# Designing a minibinder for a TaqI-like specificity domain protein

The target is the TaqI-like C-terminal specificity domain-containing protein from Caldiserica bacterium CG17_big_fil_post_rev_8_21_14_2_50_35_7.

Target sequence: MIILQFFAYLIKISSKYLLAILNSKLMSFYHKEKYLDPLKNLFQKILIANAKKFPIKIIPESEQQPLIKLVNKMLSLNKRLNEIGDKKTDERAGIEEEIKKTDNEIDELVYKIYGITDEEKKIIEESLK

Starting binder: SSRRQDNTNLFIEYSDDFEAMLADIKTVMDEAEGKLSDEETLAEVFKVIARWKEKVGDPKFDRLVGYFMSLA

Backbone model:
């Protein structure tokens, strides 16, 4: 892909939507398979090829909004976590639980956007253990 | 603990800087349209990236930028 075309894609999407994609398990799996573990695995390569347009998928701005909201929620939760530090054990545990939940919601929406099946999701998540 | 969790911390910690860098890239590309060659435009984009890496001055931001560029 021409590097300038990559940047041209960036002007079509929200930066928060991009951050959600970059943060997701799907994109971590793509990066692992492409750059960190180049050994041939035909089954995993077939999965990646079927996911096509893999690094960044362009969708209408209105369809980006659910991910943007979850990113804003994640940012707010992390700001609160930093404010309380190590004090108030119950509040800290509650925020950490909400962070995990929000992180999972981001991943599920990213899977949906890319049309990842339940079978493919299992392969992706097992690979990232 | 996975590579994903490490990237999550980087994205949250540097999200404002990263978003500001992307906004500057968009501005450079918009201003270059119809005025600069592709090579000149890319040079201006890389100048934005270099200036942001120097401004933030933190290897963690450099890793975030590197991860982002690896998708190109």
């Amino acid at each position: 892909m021409i590097i300038l075309q990559f940047f041209a894609y960036l002007i079509k999407i929200s930066s928060k939507y991009l951050l959600a994609i970059l943060n997701s398990k799907l994109m971590s799996f793509y990066h692992k398979e492409k750059y960190l573990d180049p050994l041939k695995n035909l089954f995993q390569k077939i999965l990646i090829a079927n996911a096509k347009k893999f690094p960044i998928k362009i969708i209408p701005e209105s369809e980006q909004q659910p991910l943007i909201k979850l990113v804003n929620k994640m940012l707010s939760l992390n700001k609160r976590l930093n404010e309380i530090g190590d004090k108030k054990t119950d509040e800290r545990a509650g925020i950490e639980e909400e962070i995990k939940k929000t992180d999972n919601e981001i991943d599920e929406l990213v899977y949906k956007i890319y049309g990842i099946t339940d079978e493919e999701k299992k392969i992706i998540e097992e690979s990232l253990k | 603990s996975s590579r994903r969790q490490d990237n999550t911390n980087l994205f949250i910690e540097y999200s404002d800087d990263f978003e500001a860098m992307l906004a500057d890239i968009k501005t450079v590309m918009d201003e270059a349209e119809g005025k600069l060659s592709d090579e000149e435009t890319l040079a201006e984009v890389f100048k934005v990236i270099a200036r942001w890496k120097e401004k933030v001055g933190d290897p963690k931001f450099d890793r975030l930028v590197g991860y982002f560029m690896s998708l190109a």

All structures and outcomes here are computational predictions about the interface, not measurements.

## The faces of binder helices 1 and 3

Problem: The first trial makes the swaps F18S/Y67S in the starting binder, where F18 rests on target L19 and L22, and Y67 on target H31. How does the variant compare?

Solution: Its predicted affinity falls far short, and no reliable bound arrangement emerges. Replacing both rings with small, polar serines probably removes too much packing surface. The starting binder remains the working design.

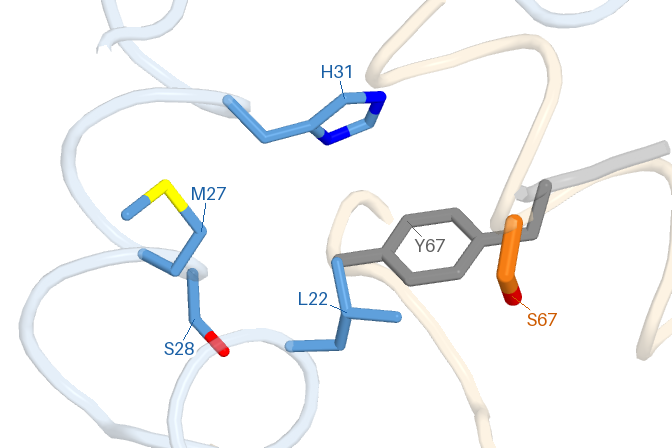
Y67S beside target L22, M27, S28 and H31, with the old side chain gray, the new one orange and target residues blue. Each close-up shows one of several predicted models, with close polar atoms joined by dashes; only those that persist from model to model count as bonds in the text.

Problem: In K35V/Y67R, binder K35 is a loop residue with no steady partner, while Y67 leans on target H31. Is binding lower or higher afterward?

Solution: Higher, by prediction, and both swaps enter the working design. R67 keeps target H31 and adds hydrogen bonds to target S28 and the L22 backbone. The binder shifts, bringing its S15, F46 and L64 onto target L75, F7 and L19, respectively. Arginine's long reach may explain the gain, though V35, still without a partner, could help indirectly.

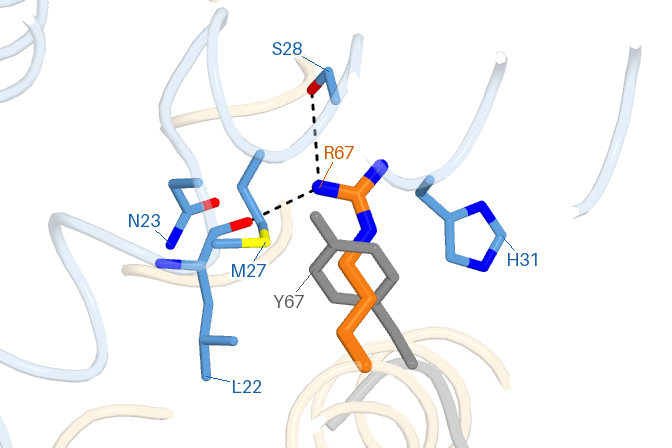
Y67R beside target L22, N23, M27, S28 and H31.

Problem: Q5A/S15P changes binder Q5, which has no lasting contact, and S15, which meets target L75. Should I worry about binding?

Solution: Yes, it is predicted to worsen. A5 stays unengaged, P15 still meets target L75, and binder R4 even gains target N23 and D103. The contacts don't explain the loss, but proline may distort helix 1.

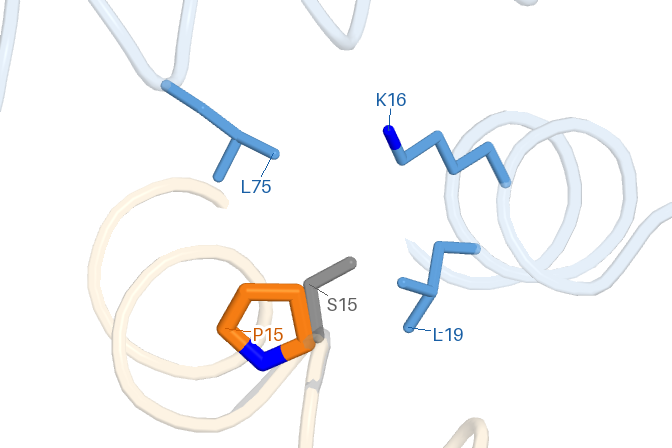
S15P near target K16, L19 and L75.

## Binder helix 2 and the hydrophobic patch

Problem: N7Q/D38F alters binder N7, which grazes target N23, and D38, which lies against target M1 and L4 and hydrogen-bonds to the M1 backbone. What does this do to affinity?

Solution: It reduces the computed affinity. Q7 only brushes target N23 and S28, while F38 keeps the packing without the hydrogen bond. Losing that bond, or an aspartate suited to the start of a helix, may be the cost.

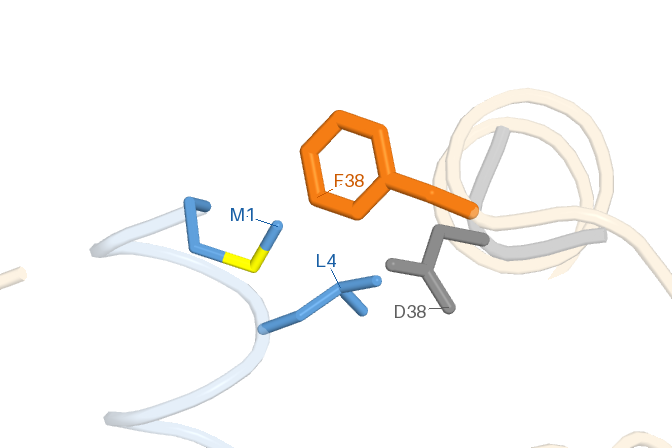
D38F next to target M1 and L4.

Problem: L42Q/L64I replaces binder L42, which contacts target M1, I3 and F7, and L64, which contacts target L19 and L22. Does the variant retain less affinity than the working design?

Solution: Yes, it is predicted to retain less. Q42 touches target I3 and L4, I64 has no steady partner, and binder positions 42 and 46 both lose target F7. Thinner hydrophobic coverage is a plausible cause, though neither swap is isolated.

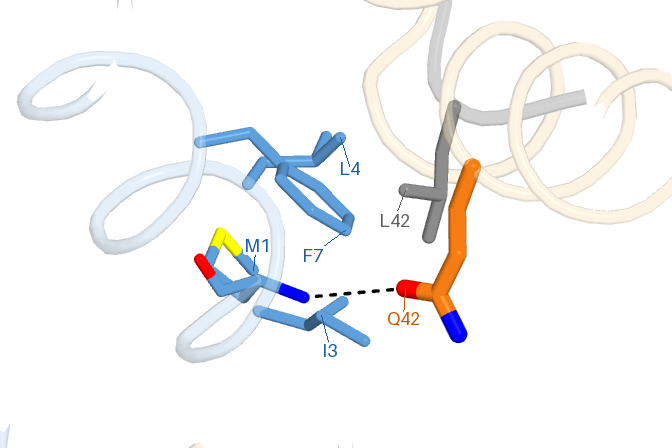
L42Q among target M1, I3, L4 and F7.

Problem: F18H/I49V changes binder F18, now against target L18 and L22, and I49, against target F7. How does it measure up to the working design?

Solution: Its modelled binding is far weaker, and the binder cannot be placed with confidence. Histidine is more polar than phenylalanine and valine is shorter than isoleucine, so either could weaken the interface or the binder's own core.

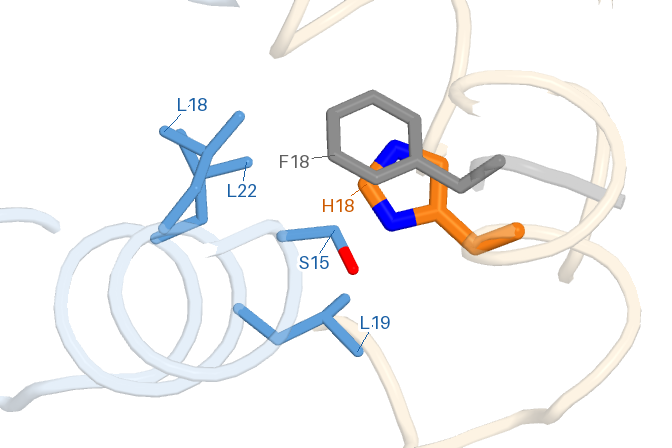
F18H near target S15, L18, L19 and L22.

## The polar contacts and their neighbours

Problem: In T8K/R67V, binder T8 just reaches target D103, while R67 rests on target H31 and hydrogen-bonds to target S28 and the L22 backbone. Does binding end up lower or higher?

Solution: Lower, in the prediction. K8 meets target N23 and forms a salt bridge with target D103, and binder E19 forms another with target K16. V67, however, only skims target L22. The new charge pairs apparently cannot replace arginine's hydrogen bonds and the packing lost at target L75.

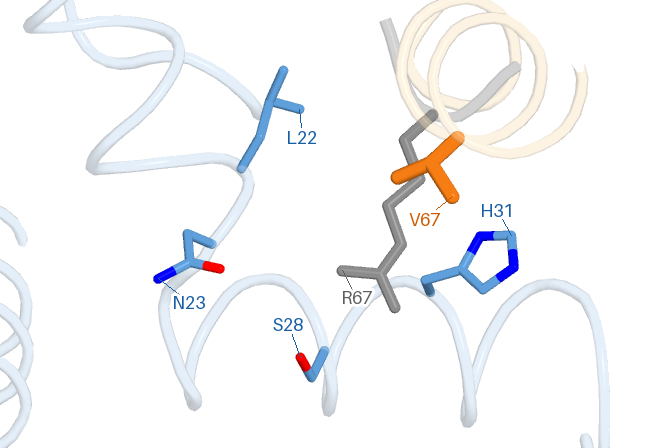
R67V beside target L22, N23, S28 and H31.

Problem: R4E/E19T swaps binder R4, which brushes target K25, and E19, which sits against target S15. Is there cause for concern?

Solution: No, binding is expected to improve, and the working design takes both swaps. E4 has no steady contact, while T19 stays on target S15 and adds a hydrogen bond to it. Threonine's short reach may suit that serine, but the credit cannot be divided between the swaps.

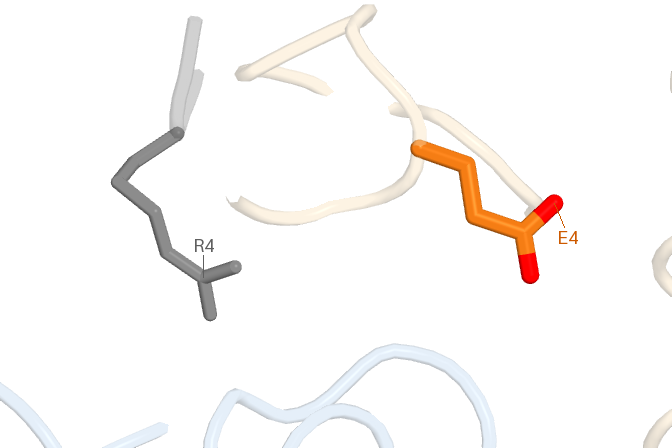
R4E, with the old binder laid onto the new pose and no target residue close enough to draw.

Problem: L10Y/L71M changes binder L10, in faint contact with target N23, and L71, nestled among target F6, L22 and I56. What happens to affinity?

Solution: Predicted affinity stays about the same, so neither swap is kept. Y10 lies on target M74 and N78, hydrogen-bonding to the latter. M71 keeps target L22 and I56 and trades F6 for M27 and P55. Flexible methionine may be a fair substitute for leucine, or gains and losses may cancel.

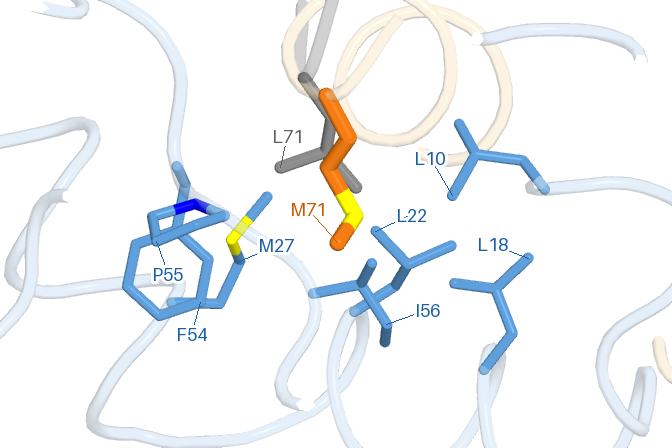
L71M among target L10, L18, L22, M27, F54, P55 and I56.

Problem: D38P/R67Y replaces binder D38, on target M1 and L4, and R67, which engages target L22, S28 and H31. Is less affinity retained?

Solution: Yes, far less, as computed. P38 holds only target M1, and Y67 only target H31. Binder F11 also loses a backbone hydrogen bond to target N23. Giving up arginine's bonds probably hurts, and proline may add to the damage by reshaping the start of helix 2.

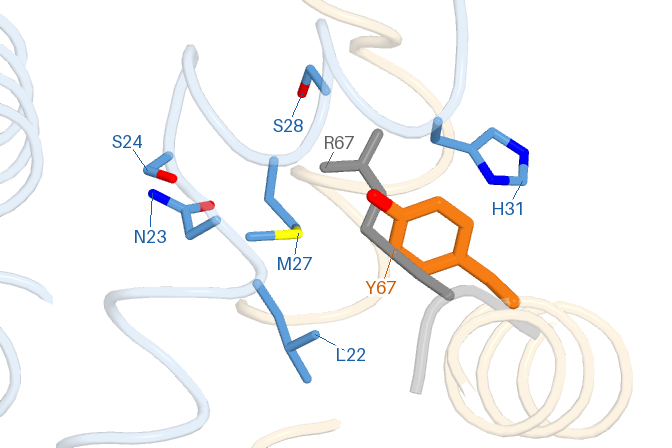
R67Y beside target L22, N23, S24, M27, S28 and H31.

Problem: In I12L/A20D, binder I12 spans target L19, N23, V71, M74 and L75, while A20 has no regular partner. How does this variant compare with the working design?

Solution: It falls short in predicted affinity. L12 keeps only target M74 and L75, D20 finds no partner, and binder F11 again loses its bond to target N23. Isoleucine's branching may fit this surface better than leucine's, although the added charge could also matter.

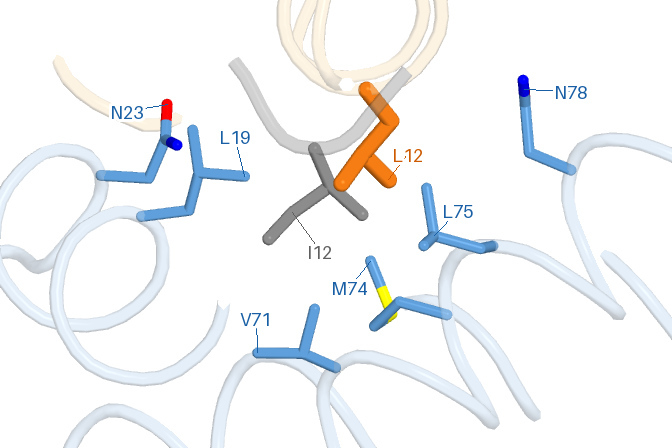
I12L among target L19, N23, V71, M74, L75 and N78.

## The tip of binder helix 3

Problem: T19G/L71P changes binder T19, hydrogen-bonded to target S15, and L71, seated against target F6, L22 and I56. Is binding then weaker or stronger?

Solution: Much weaker, by prediction, with no trustworthy complex to inspect. Glycine and proline both tend to destabilize helices, so the swaps may disturb the backbone as well as remove useful side chains.

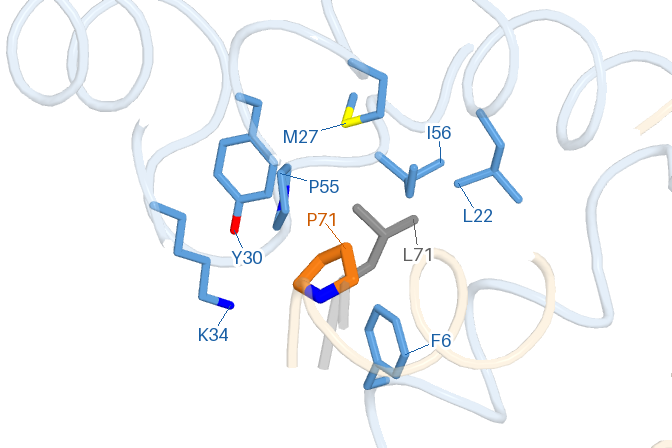
L71P near target F6, L22, M27, Y30, K34, P55 and I56.

Problem: D38V/S70H alters binder D38, against target M1 and L4, and S70, which has a hydrogen bond to target H31 and a backbone one to target K34. Should I be worried?

Solution: Yes, binding is predicted to worsen greatly. V38 keeps the same partners, but H70 simply rests on target H31 with both bonds gone, and binder F11 and I12 rearrange their contacts. Histidine may be too bulky for serine's bonding geometry, though valine could contribute too.

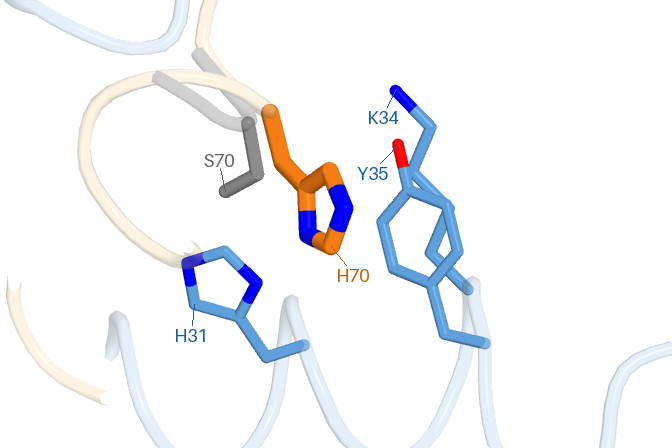
S70H beside target H31, K34 and Y35.

Problem: L42I/L71V exchanges binder L42, on target M1, I3 and F7, and L71, on target F6, L22 and I56. Does the variant hold less affinity?

Solution: Yes, its modelled affinity is lower. I42 trades target F7 for L4, and V71 trades target L22 for Y30 and P55. Both new residues branch close to the backbone, which may spoil the fit and favor a helix less than leucine does.

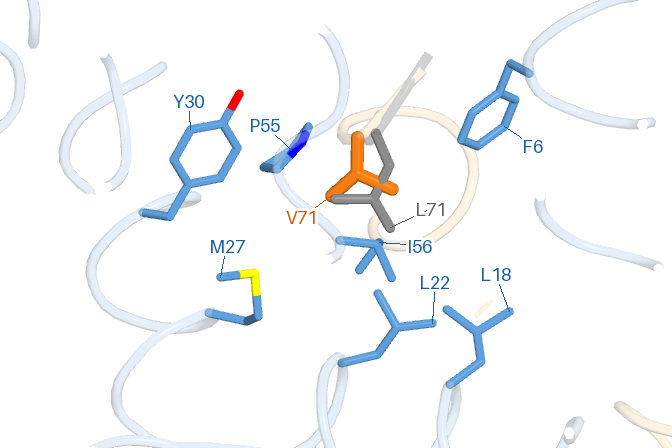
L71V among target F6, L18, L22, M27, Y30, P55 and I56.

## Along binder helix 1

Problem: E4R/S15Q returns binder E4, which lacks a steady partner, to arginine and replaces S15, which touches target L75. What does that do to affinity?

Solution: It raises predicted affinity greatly, and both swaps join the working design. R4 hydrogen-bonds with target N23 and forms salt bridges with target D103 and D107, while Q15 only grazes target K16. The binder shifts: its R3 bonds to the target L22 backbone, its N7 and T8 bond to target N23, and its F11 leaves target L22 and N23.

This polar network probably drives the gain. Earlier designs have R4 without the full network, so arginine alone seems insufficient, and Q15 may help the binder settle into its new position.

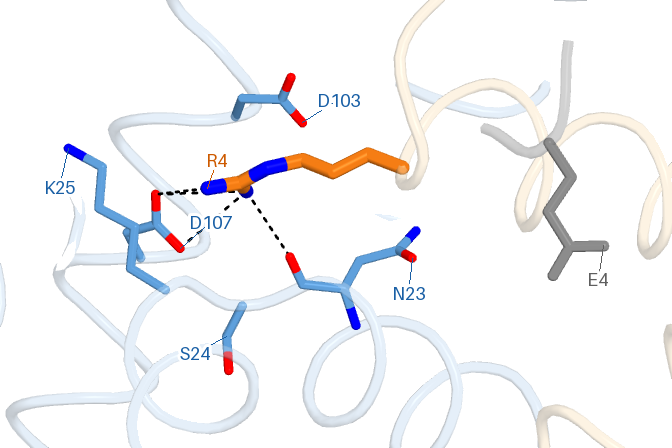
E4R near target N23, S24, K25, D103 and D107, with the old binder laid onto the new pose.

Problem: Q5K/L42A changes binder Q5, lightly touching target N78 and L81, and L42, against target M1, I3 and F7. Does it retain less affinity than the working design?

Solution: No, it is predicted to retain about the same, and the swaps are not kept. K5 still makes only glancing contacts, now including target E96, and A42 meets target L4. Binder F46 gains target I3 and binder L71 gains target F6, which may compensate for the smaller side chain.

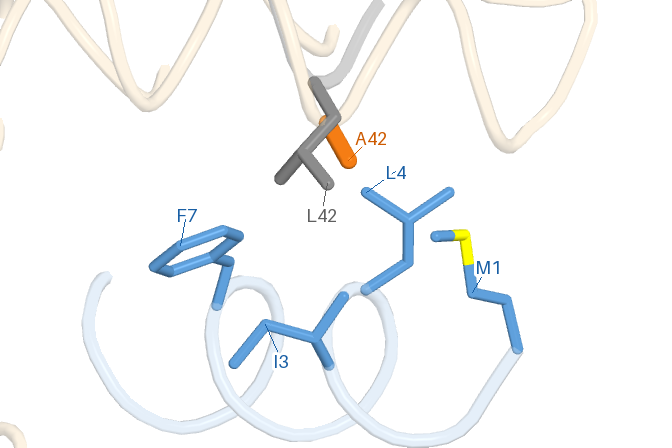
L42A among target M1, I3, L4 and F7.

Problem: F11L/F18R replaces binder F11, now against target S15, K16, L19 and L75, and F18, which only skims target L10 and S15. How does the variant compare?

Solution: It falls far behind in computed affinity, with no dependable binding arrangement. Leucine may cover less of the target than the ring does, and arginine may put a charge into a site that supports the binder's fold.

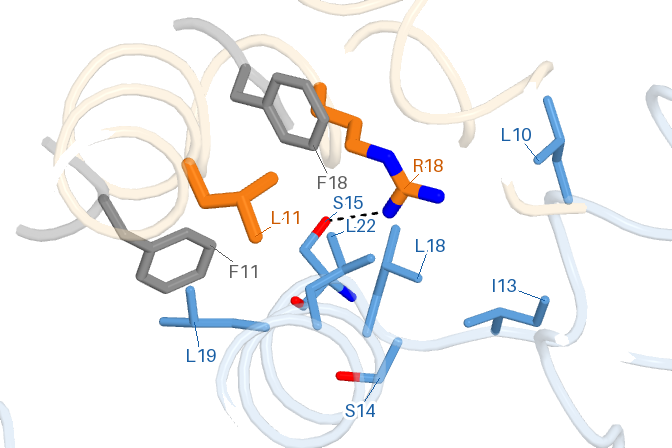
F11L/F18R near target L10, I13, S14, S15, L18, L19 and L22.

## The whole interface

The best design comes from the E4R/S15Q trial and is predicted to bind far better than the start. It carries S15Q/E19T/K35V/Y67R, with position 4 back at its original arginine.

Final binder: SSRRQDNTNLFIEYQDDFTAMLADIKTVMDEAEGVLSDEETLAEVFKVIARWKEKVGDPKFDRLVGRFMSLA

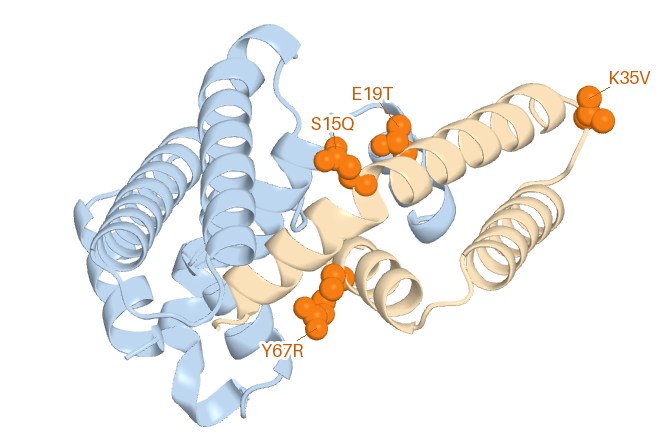
The final complex, with the target pale blue, the binder pale orange and side chains that differ from the start as orange spheres.

The predictions favor broad hydrophobic coverage. Binder M29, L42, V45, F46, I49 and M69 surround target F7, while binder F11 and F68 cover the area around target L19. Isoleucine seems to suit binder position 12, beside target L75, and leucine or perhaps methionine suits position 71, beside target L22 and I56. Size at position 42 is less decisive, since the alanine variant holds level while those with glutamine or isoleucine lose ground.

They also favor a polar network beside this patch: arginine at binder position 4 facing target D103 and D107, hydrogen-bonding residues at 7 and 8 for target N23, and a small serine at 70 near target H31. Arginine at binder position 67 is favored in the earlier pose, although binder R3 supplies the bonds to target L22 and S28 in the final one.

Because the swaps come in pairs, the warnings are inferences. The predictions disfavor every variant that puts proline in a binder helix, replaces D38, or exchanges F18 for a polar or charged residue, even when F18 hardly reaches the target. They favor adding polar bonds while keeping the helices and their hydrophobic support intact.